Engineer: This site poses an awkward chemical problem. Two exposed aromatic residues sit in a loop, which calls for a greasy partner, but lysines and arginines crowd around them, which calls for acids. A binder has to serve both without the two getting in each other's way. The target is the kinesin-like protein KIF16B, and the binder is a 94-residue minibinder.

The target sequence is: MPSLALNTEDIEEPVVVVIPSFTLRGYGTDTHHEFEVKIRVLEEETWSVFRRYRRFREMHEHLKKKYPEVAALQFPPKKWFGNRTEKVVKERQNQLQEYVQNVLRVCRKNPDCPLHPNKSKYLSKQTLFEFSLFFKKGVFESSKHGTG

The starting binder, our first template, is: MLKELVRAALADLVEAALSGEDEEVYRQLKIIAEFEEDEGGEEGQRAYEASQRIAQIAYDKVFVEQGKEPSKEEFEEFLDDLNEAFKEYAKLFQ

Computed backbone of the complex, before any changes:
């Protein structure tokens, strides 16, 4: 086995994101999948937001405009047929997790990003929300209509 | 090859749509191409139904007309091939 000697100065990821699950939501014609996006900033407690594919795509398009290096990242392509199949949803679960991890890593290197080490001496949940409201609980959630 | 049959089936539909020979197929393709995926509500349902209609037409050309019934694996490949093929045409309807 490779060494797992954990040097916290070298390895500590200030923002950790995983997509451990997805769920089918809604009824009838308003049925869709949402992915659980589980987040932790530094040593704070984790929280989750639930996001459908469109929200990831919107974040990607927005971040592409702000950070040119995001344009080079692989993003799971829009599909026009069979989007509700288990195969597509499982593939997207993995692809979207990789994407979110990559976009955070790449954007943290940009001096204009709130997550950049030179700006993140106060790294917090609020810093992550300044980067993108995608990560903030309560945003993109419907209280009455069940829209994601 | 399944991929080439799917590409040909979709190309025929796109040609009929853009030439004006099939206005209904044109409307369905436009709905599919303009829709931001996974938005719910009435707009989402319209796009889902349009995609089902187009997929059925392509399915008929690829399988039914050939006297074939696809396995689960072949059907999943068909959908992948259809998505790849449509990527080339989507901007023509936006």
């Amino acid at each position: 086995m490779p060494s797992l000697a954990l040097n916290t100065e070298d390895i500590e990821e200030p923002v950790v994101v995983v997509i451990p699950s997805f769920t089918l939501r809604g009824y009838g014609t308003d049925t869709h999948h949402e992915f659980e996006v589980k987040i932790r900033v530094l040593e704070e407690e984790t929280w989750s937001v639930f996001r459908r594919y469109r929200r990831f795509r919107e974040m990607h398009e927005h971040l592409k405009k702000k950070y040119p290096e995001v344009a080079a990242l692989q993003f799971p392509p829009k599909k026009w047929f069979g989007n509700r199949t288990e195969k597509v949803v499982k593939e997207r679960q993995n692809q979207l997790q990789e994407y979110v991890q990559n976009v955070l890593r790449v954007c943290r290197k940009n001096p204009d990003c709130p997550l950049h080490p030179n700006k993140s001496k106060y790294l917090s949940k609020q810093t992550l929300f300044e980067f993108s409201l995608f990560f903030k609980k309560g945003v993109f959630e419907s209280s009455k209509h069940g829209t994601g | 090859m399944l991929k080439e049959l799917v590409r040909a089936a979709l190309a025929d539909l796109v040609e009929a749509a853009l030439s004006g020979e099939d206005e209904e197929v044109y409307r369905q393709l436009k709905i599919i191409a303009e829709f931001e995926e996974d938005e719910g509500g009435e707009e989402g349902q319209r796009a889902y139904e349009a995609s089902q209609r187009i997929a059925q037409i392509a399915y008929d050309k690829v399988f039914v007309e050939q006297g074939k019934e696809p396995s689960k694996e072949e059907f999943e490949e068909f959908l992948d091939d259809l998505n790849e093929a449509f990527k080339e045409y989507a901007k023509l309807f936006q």

Analyst: One caution applies throughout: every structure and every outcome here comes from computation, and no assay stands behind any of it. In the modelled starting complex, binder residues I32, I54, L82 and F86 cover the target's W80 and F81. Binder acids E37, E39 and D80 pair with the target's R92, R54 and K87.

Engineer: Take the first mutant: E36->L, E37->K and S51->T. E36 and E37 are in the loop after helix 2. E36 only grazes the target's R54 and R57, while E37 touches Y53 and N83, hydrogen-bonds to the backbone of K79 and forms a salt bridge with R92. S51, on helix 3, rests on F81. Is this predicted to be a stronger binder than the template, or a weaker one?

Analyst: A much weaker one, by prediction, so the template stays. The model settles on no reliable placement, which leaves no new contacts to read. The likely problem is charge: K37 would put a positive group where an acid met R92. With three mutations together, though, the blame can't be assigned.

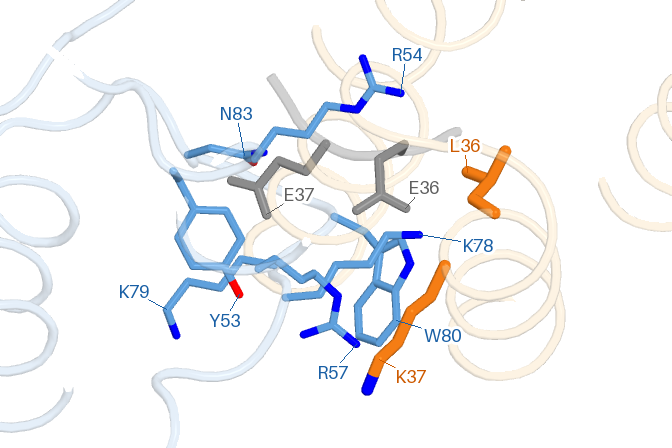
The mutations E37->K and E36->L laid onto the earlier design's pose, with the old side chains in gray, the new ones in orange and target residues including Y53, R54, R57 and K79 in blue. Throughout, dashed lines are the polar contacts of just the one model drawn; the text counts only contacts that most of the models share.

Engineer: Next is a single mutation, F86->M on helix 4. F86 lies against both W80 and F81. Can the mutant out-bind the template?

Analyst: No, it is predicted to fall far short, and the template is unchanged. Again no dependable pose emerges. Methionine is greasy but not aromatic, so the probable loss is the ring that sits against two aromatic target residues.

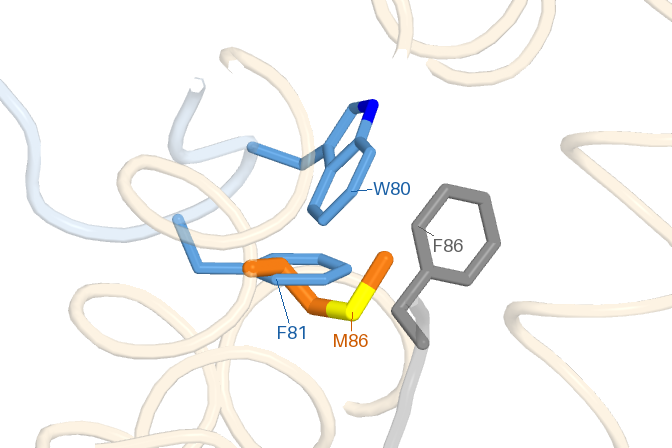
The mutation F86->M laid onto the earlier design's pose, near the target's W80 and F81.

Engineer: Now E76->D, also on helix 4. E76 sits against the target's K87. Is the shorter acid predicted to strengthen or weaken binding?

Analyst: It is predicted to strengthen it, so this mutant becomes the template. D76 still contacts K87, and nearby L79 now touches G82. The negative charge beside the lysine is kept, but the contacts don't really show why the shorter side chain should do better.

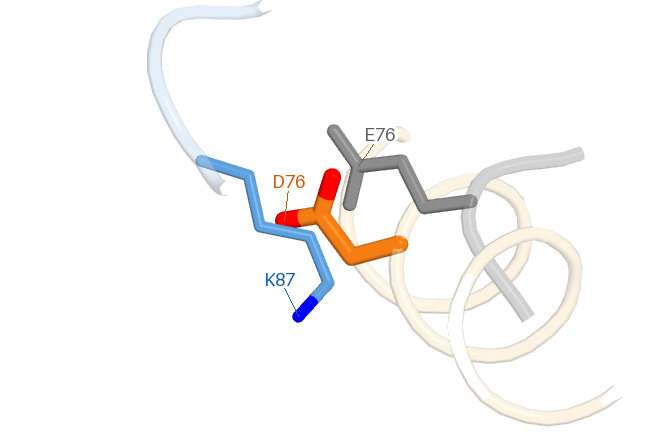
The mutation E76->D beside the target's K87.

Engineer: From the new template, L82->F on helix 4. L82 rests on F81. Up, down or flat for predicted binding?

Analyst: Down, so L82 stays. F82 still meets F81, and E37 picks up a contact with K78, so the contact list alone doesn't explain the drop. Phenylalanine is bulkier than leucine, and a poorer fit is one possible reason.

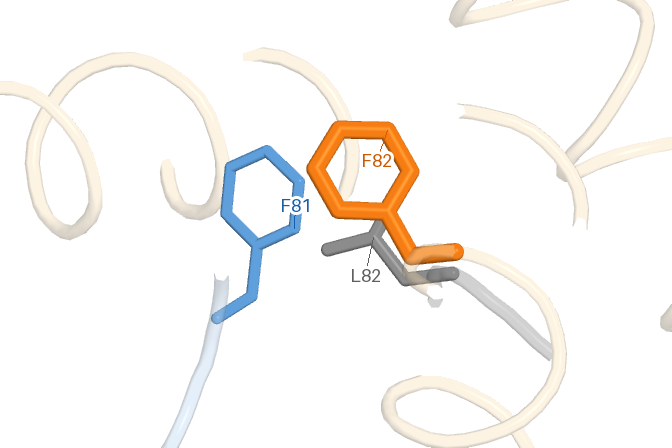
The mutation L82->F at the target's F81.

Engineer: The next mutant combines D38->T, Q45->M and A55->K. D38, in the loop, contacts R52, Y53 and R54, with a salt bridge to R52 and hydrogen bonds to the backbone of Y53 and R54. On helix 3, Q45 touches T29 and hydrogen-bonds to R84, and A55 just reaches F81. Stronger or weaker than the template?

Analyst: Weaker by a wide margin, according to the predictions, and none of the three is kept. The complex is not placed with any confidence. The mutant gives up an acid next to arginines and adds a lysine to a site already rich in positive charge, which plausibly hurts, but the three effects can't be separated.

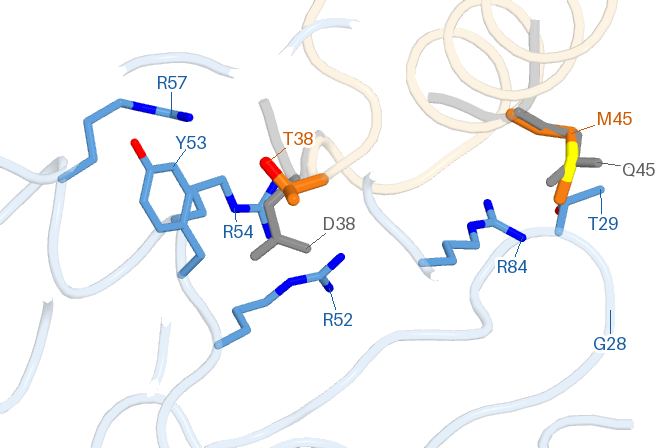
The mutations D38->T and Q45->M laid onto the earlier design's pose, near target residues including T29, R52, Y53, R54 and R84.

Engineer: Then L79->N with N83->Y, both on helix 4. L79 touches G82. N83 contacts K79 and F81, and its side chain hydrogen-bonds to the backbone of W80 and F81. Can this mutant beat the template?

Analyst: No, it is predicted to fall far behind, and the template holds. The model offers no trustworthy arrangement. Tyrosine is much larger than asparagine, so it may not fit where N83 makes its hydrogen bonds, but L79->N could share the blame.

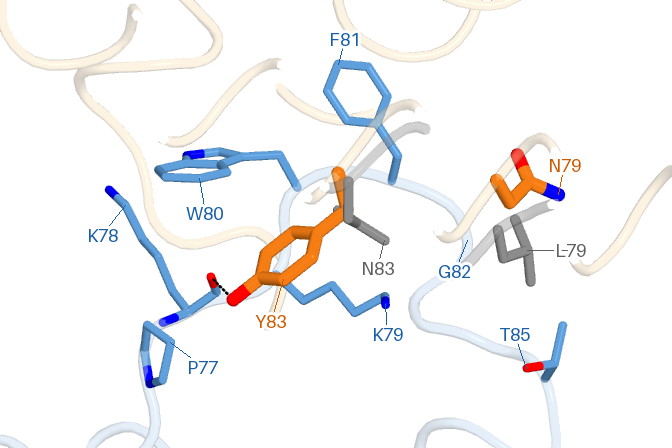
The mutations N83->Y and L79->N near target residues including K79, W80, F81, G82 and T85.

Engineer: Back to the loop, with E39->Y and G41->F. In the template, E39 comes only loosely near R52 and R54, and G41 near T29 and D30. Is binding predicted to get stronger or weaker?

Analyst: Weaker, so both mutations are dropped. Y39 gains a contact with N83 and a backbone hydrogen bond to R52, while F41 makes only slight contact. In exchange, E37 no longer touches N83, and D38 loses its backbone hydrogen bond to R52 and its side-chain bond to the backbone of Y53. Two bulky aromatics may disturb the neighbouring acids, though the pair can't be split.

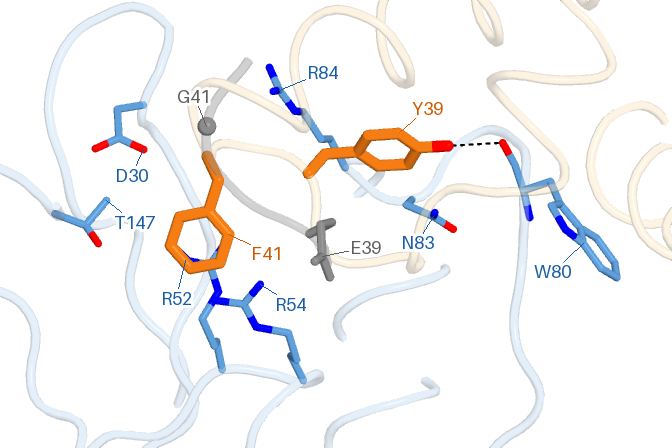
The mutations G41->F and E39->Y near target residues including D30, R52, R54 and N83.

Engineer: Another triple: S51->H and I54->V on helix 3, and L79->R on helix 4. S51 and I54 both rest on F81, and L79 on G82. Up, down or flat?

Analyst: Down, and steeply, in the predictions. The template stands, and no firm pose is available for comparison. R79 would bring a positive charge close to the target's K87, a likely source of repulsion, but it arrives with two other mutations.

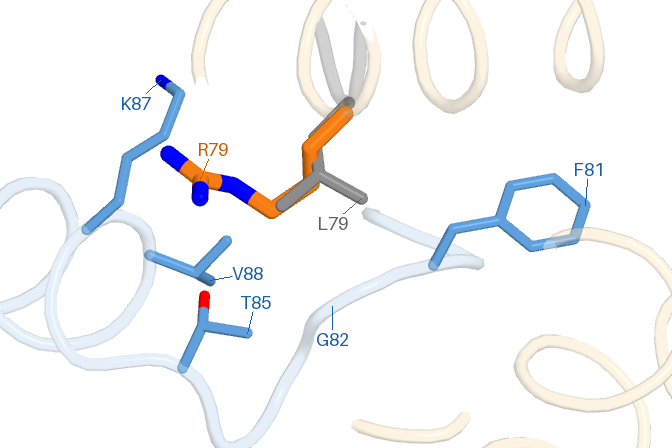
The mutation L79->R laid onto the earlier design's pose, near target residues including F81, G82, T85 and K87.

Engineer: Next, I32->W on helix 2, with E37->W and G40->N in the loop. I32 covers W80 and F81. E37 holds its salt bridge with R92, its bond to the K79 backbone and its contacts with Y53 and N83. G40 barely meets D30 and R52. Stronger or weaker?

Analyst: Much weaker, as predicted, and nothing carries forward. The interface can't be modelled with confidence. W37 has no charge to offer R92, which is a reasonable suspect, but the other two mutations remain possible causes.

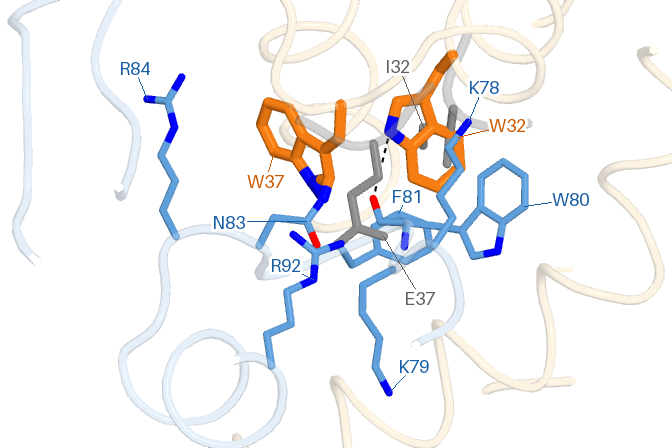
The mutations E37->W and I32->W near target residues including K79, W80, F81, N83 and R92.

Engineer: Here is a cleaner question: I54->A alone, on helix 3, where I54 sits against F81. Can the smaller residue out-bind the template?

Analyst: No, it is predicted to fall short, and I54 stays. A54 hardly reaches F81. The simplest inference is that alanine is too small to cover the ring.

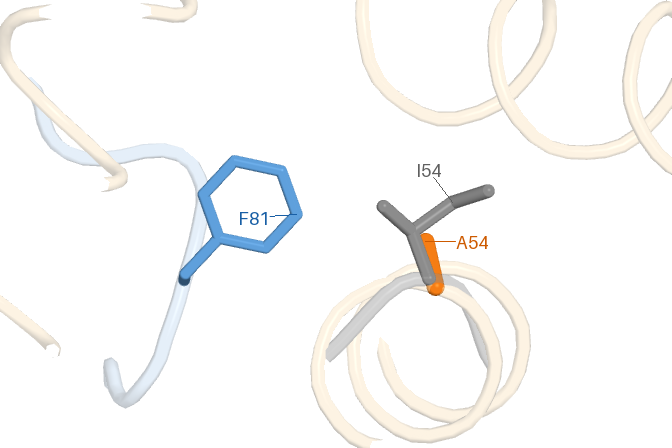
The mutation I54->A at the target's F81.

Engineer: And D76->M, at the helix 4 position where the aspartate now sits against K87? Stronger or weaker binding predicted?

Analyst: Weaker, and by a large margin, so D76 remains. No reliable pose survives. Since methionine carries no charge, losing the acid beside K87 is the likely reason.

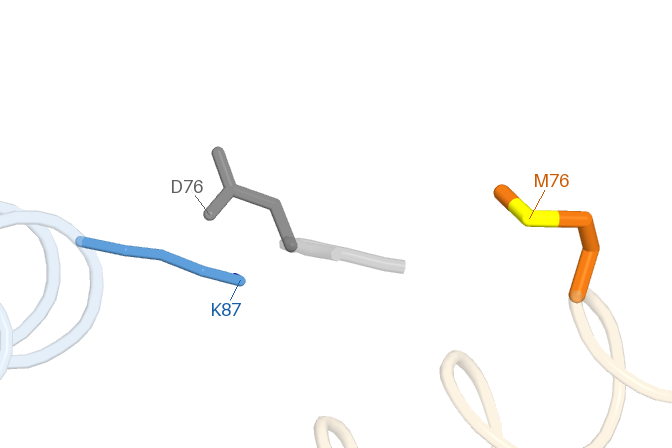
The mutation D76->M laid onto the earlier design's pose, beside the target's K87.

Engineer: Return to I54 and its contact with F81, this time with I54->V alone. Up, down or flat?

Analyst: Flat: predicted binding is about the same, and the template keeps its isoleucine. V54 still rests on F81. Valine is only slightly smaller than isoleucine, and apparently still large enough.

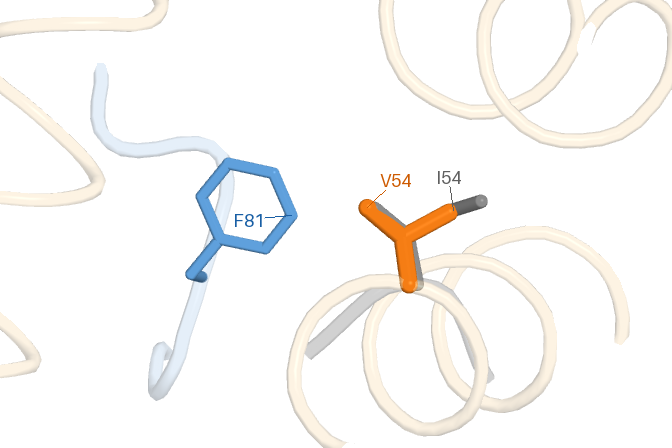
The mutation I54->V at the target's F81.

Engineer: Now N83->H alone, on helix 4. N83 touches K79 and F81 and hydrogen-bonds to the backbone of W80 and F81. Is the mutant a stronger binder than the template, or a weaker one?

Analyst: A weaker one, by prediction, so N83 stays. H83 contacts K79, W80 and F81 but keeps only the hydrogen bond to the W80 backbone. Elsewhere, E39 gains a salt bridge with R54, while F35 loses its backbone bond to K78 and Q45 its bond to R84. The lost hydrogen bonds probably outweigh the added contact.

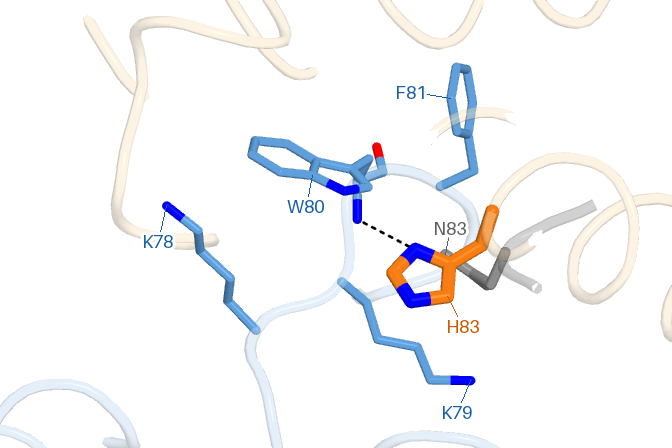
The mutation N83->H near the target's K78, K79, W80 and F81.

Engineer: Next comes a pair: G40->P in the loop and A55->F on helix 3. G40 scarcely touches D30 and R52, and A55 scarcely touches F81. Can this mutant out-bind the template?

Analyst: Yes, and by a large predicted margin, so it becomes the template. P40 now lies against R54 and F55 against F81. S51 trades its contact with F81 for a hydrogen bond to the W80 backbone, and D38 loses its backbone bond to R52. An extra aromatic against F81 is a plausible gain, but the two mutations were only modelled together.

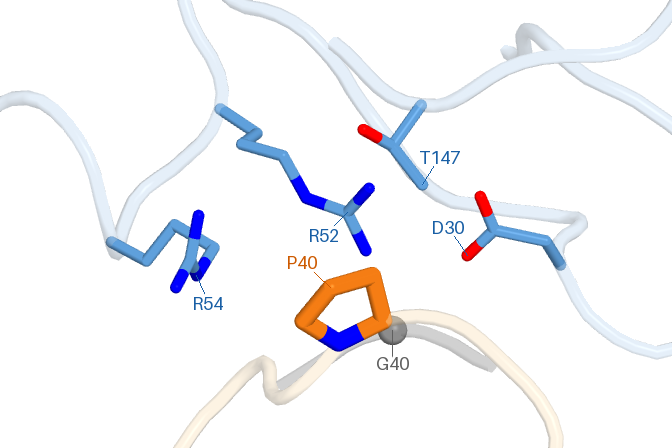
The mutation G40->P near the target's D30, R52 and R54.

Engineer: From that template, M1->S, E37->D and L79->I. M1, in a loop, has no steady contact. E37 touches Y53, K79 and N83, bonds to R57, N83 and the K79 backbone, and pairs with R92. L79, on helix 4, now meets F81, T85 and K87. Is binding predicted to strengthen or weaken?

Analyst: To strengthen, so all three mutations are kept. D37 retains the salt bridge and the hydrogen bonds, now touching Y53 and K78. I79 keeps T85 and K87 but leaves F81, and S1 still touches nothing. The acid at 37 is preserved, yet the contacts don't explain the gain or say which mutation brings it.

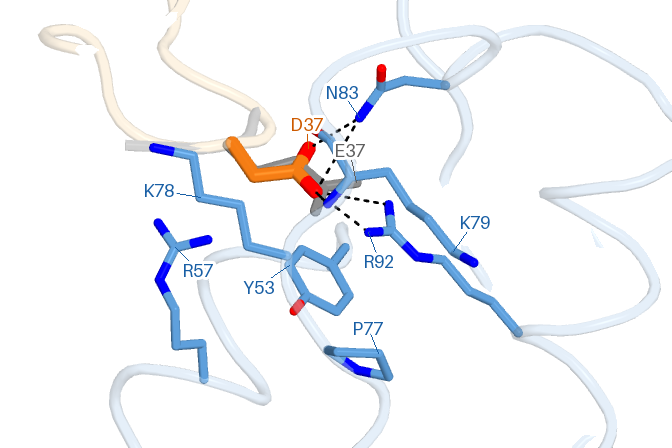
The mutation E37->D near target residues including Y53, R57, K78, K79, N83 and R92.

Engineer: So which design finishes as the overall best?

Analyst: That last mutant, predicted to bind far better than the starting design, with a confidently modelled interface. It carries M1->S, E37->D, G40->P, A55->F, E76->D and L79->I.

The final binder sequence is: SLKELVRAALADLVEAALSGEDEEVYRQLKIIAEFEDDEPGEEGQRAYEASQRIFQIAYDKVFVEQGKEPSKEEFDEFIDDLNEAFKEYAKLFQ

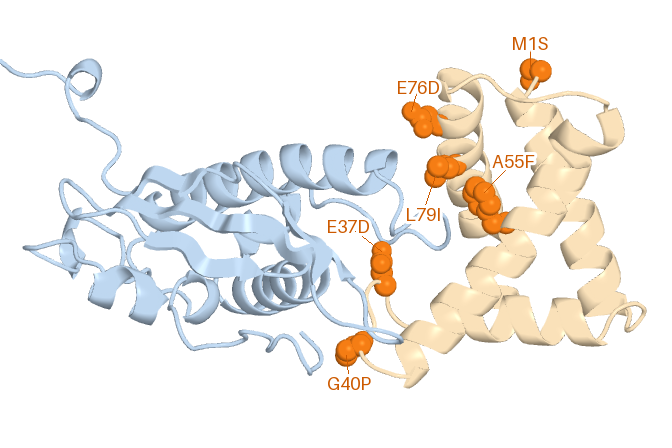
The whole final complex, with the target in pale blue, the binder in pale orange and the side chains that differ from the start as orange spheres.

Engineer: What does this target want from a binder, then?

Analyst: The predictions favor a greasy core ringed by acids. Against W80 and F81, keep F86 aromatic, since methionine alone is predicted to cost a great deal. Position 54 needs a mid-sized aliphatic: isoleucine and valine look equivalent, while alanine is too small. Leucine is favored over phenylalanine at 82. Phenylalanine at 55 looks promising, though it is only seen alongside P40.

Around that core, the basic residues favor acids. Position 76 gives the clearest case, with aspartate ahead of glutamate beside K87 and methionine far behind. An acid at 37 to meet R92 fits every result, although lysine and tryptophan were only modelled there in combinations. D38, among the arginines, also looks worth keeping, with the same doubt.

At 83, asparagine's hydrogen bonds to the target backbone are favored over histidine. At 79, an aliphatic residue seems safest, because asparagine and arginine appear only in failing combinations. What to avoid, on these predictions, is new positive charge facing the target's lysines and arginines, lost acids, and side chains too small or too bulky for the aromatic patch.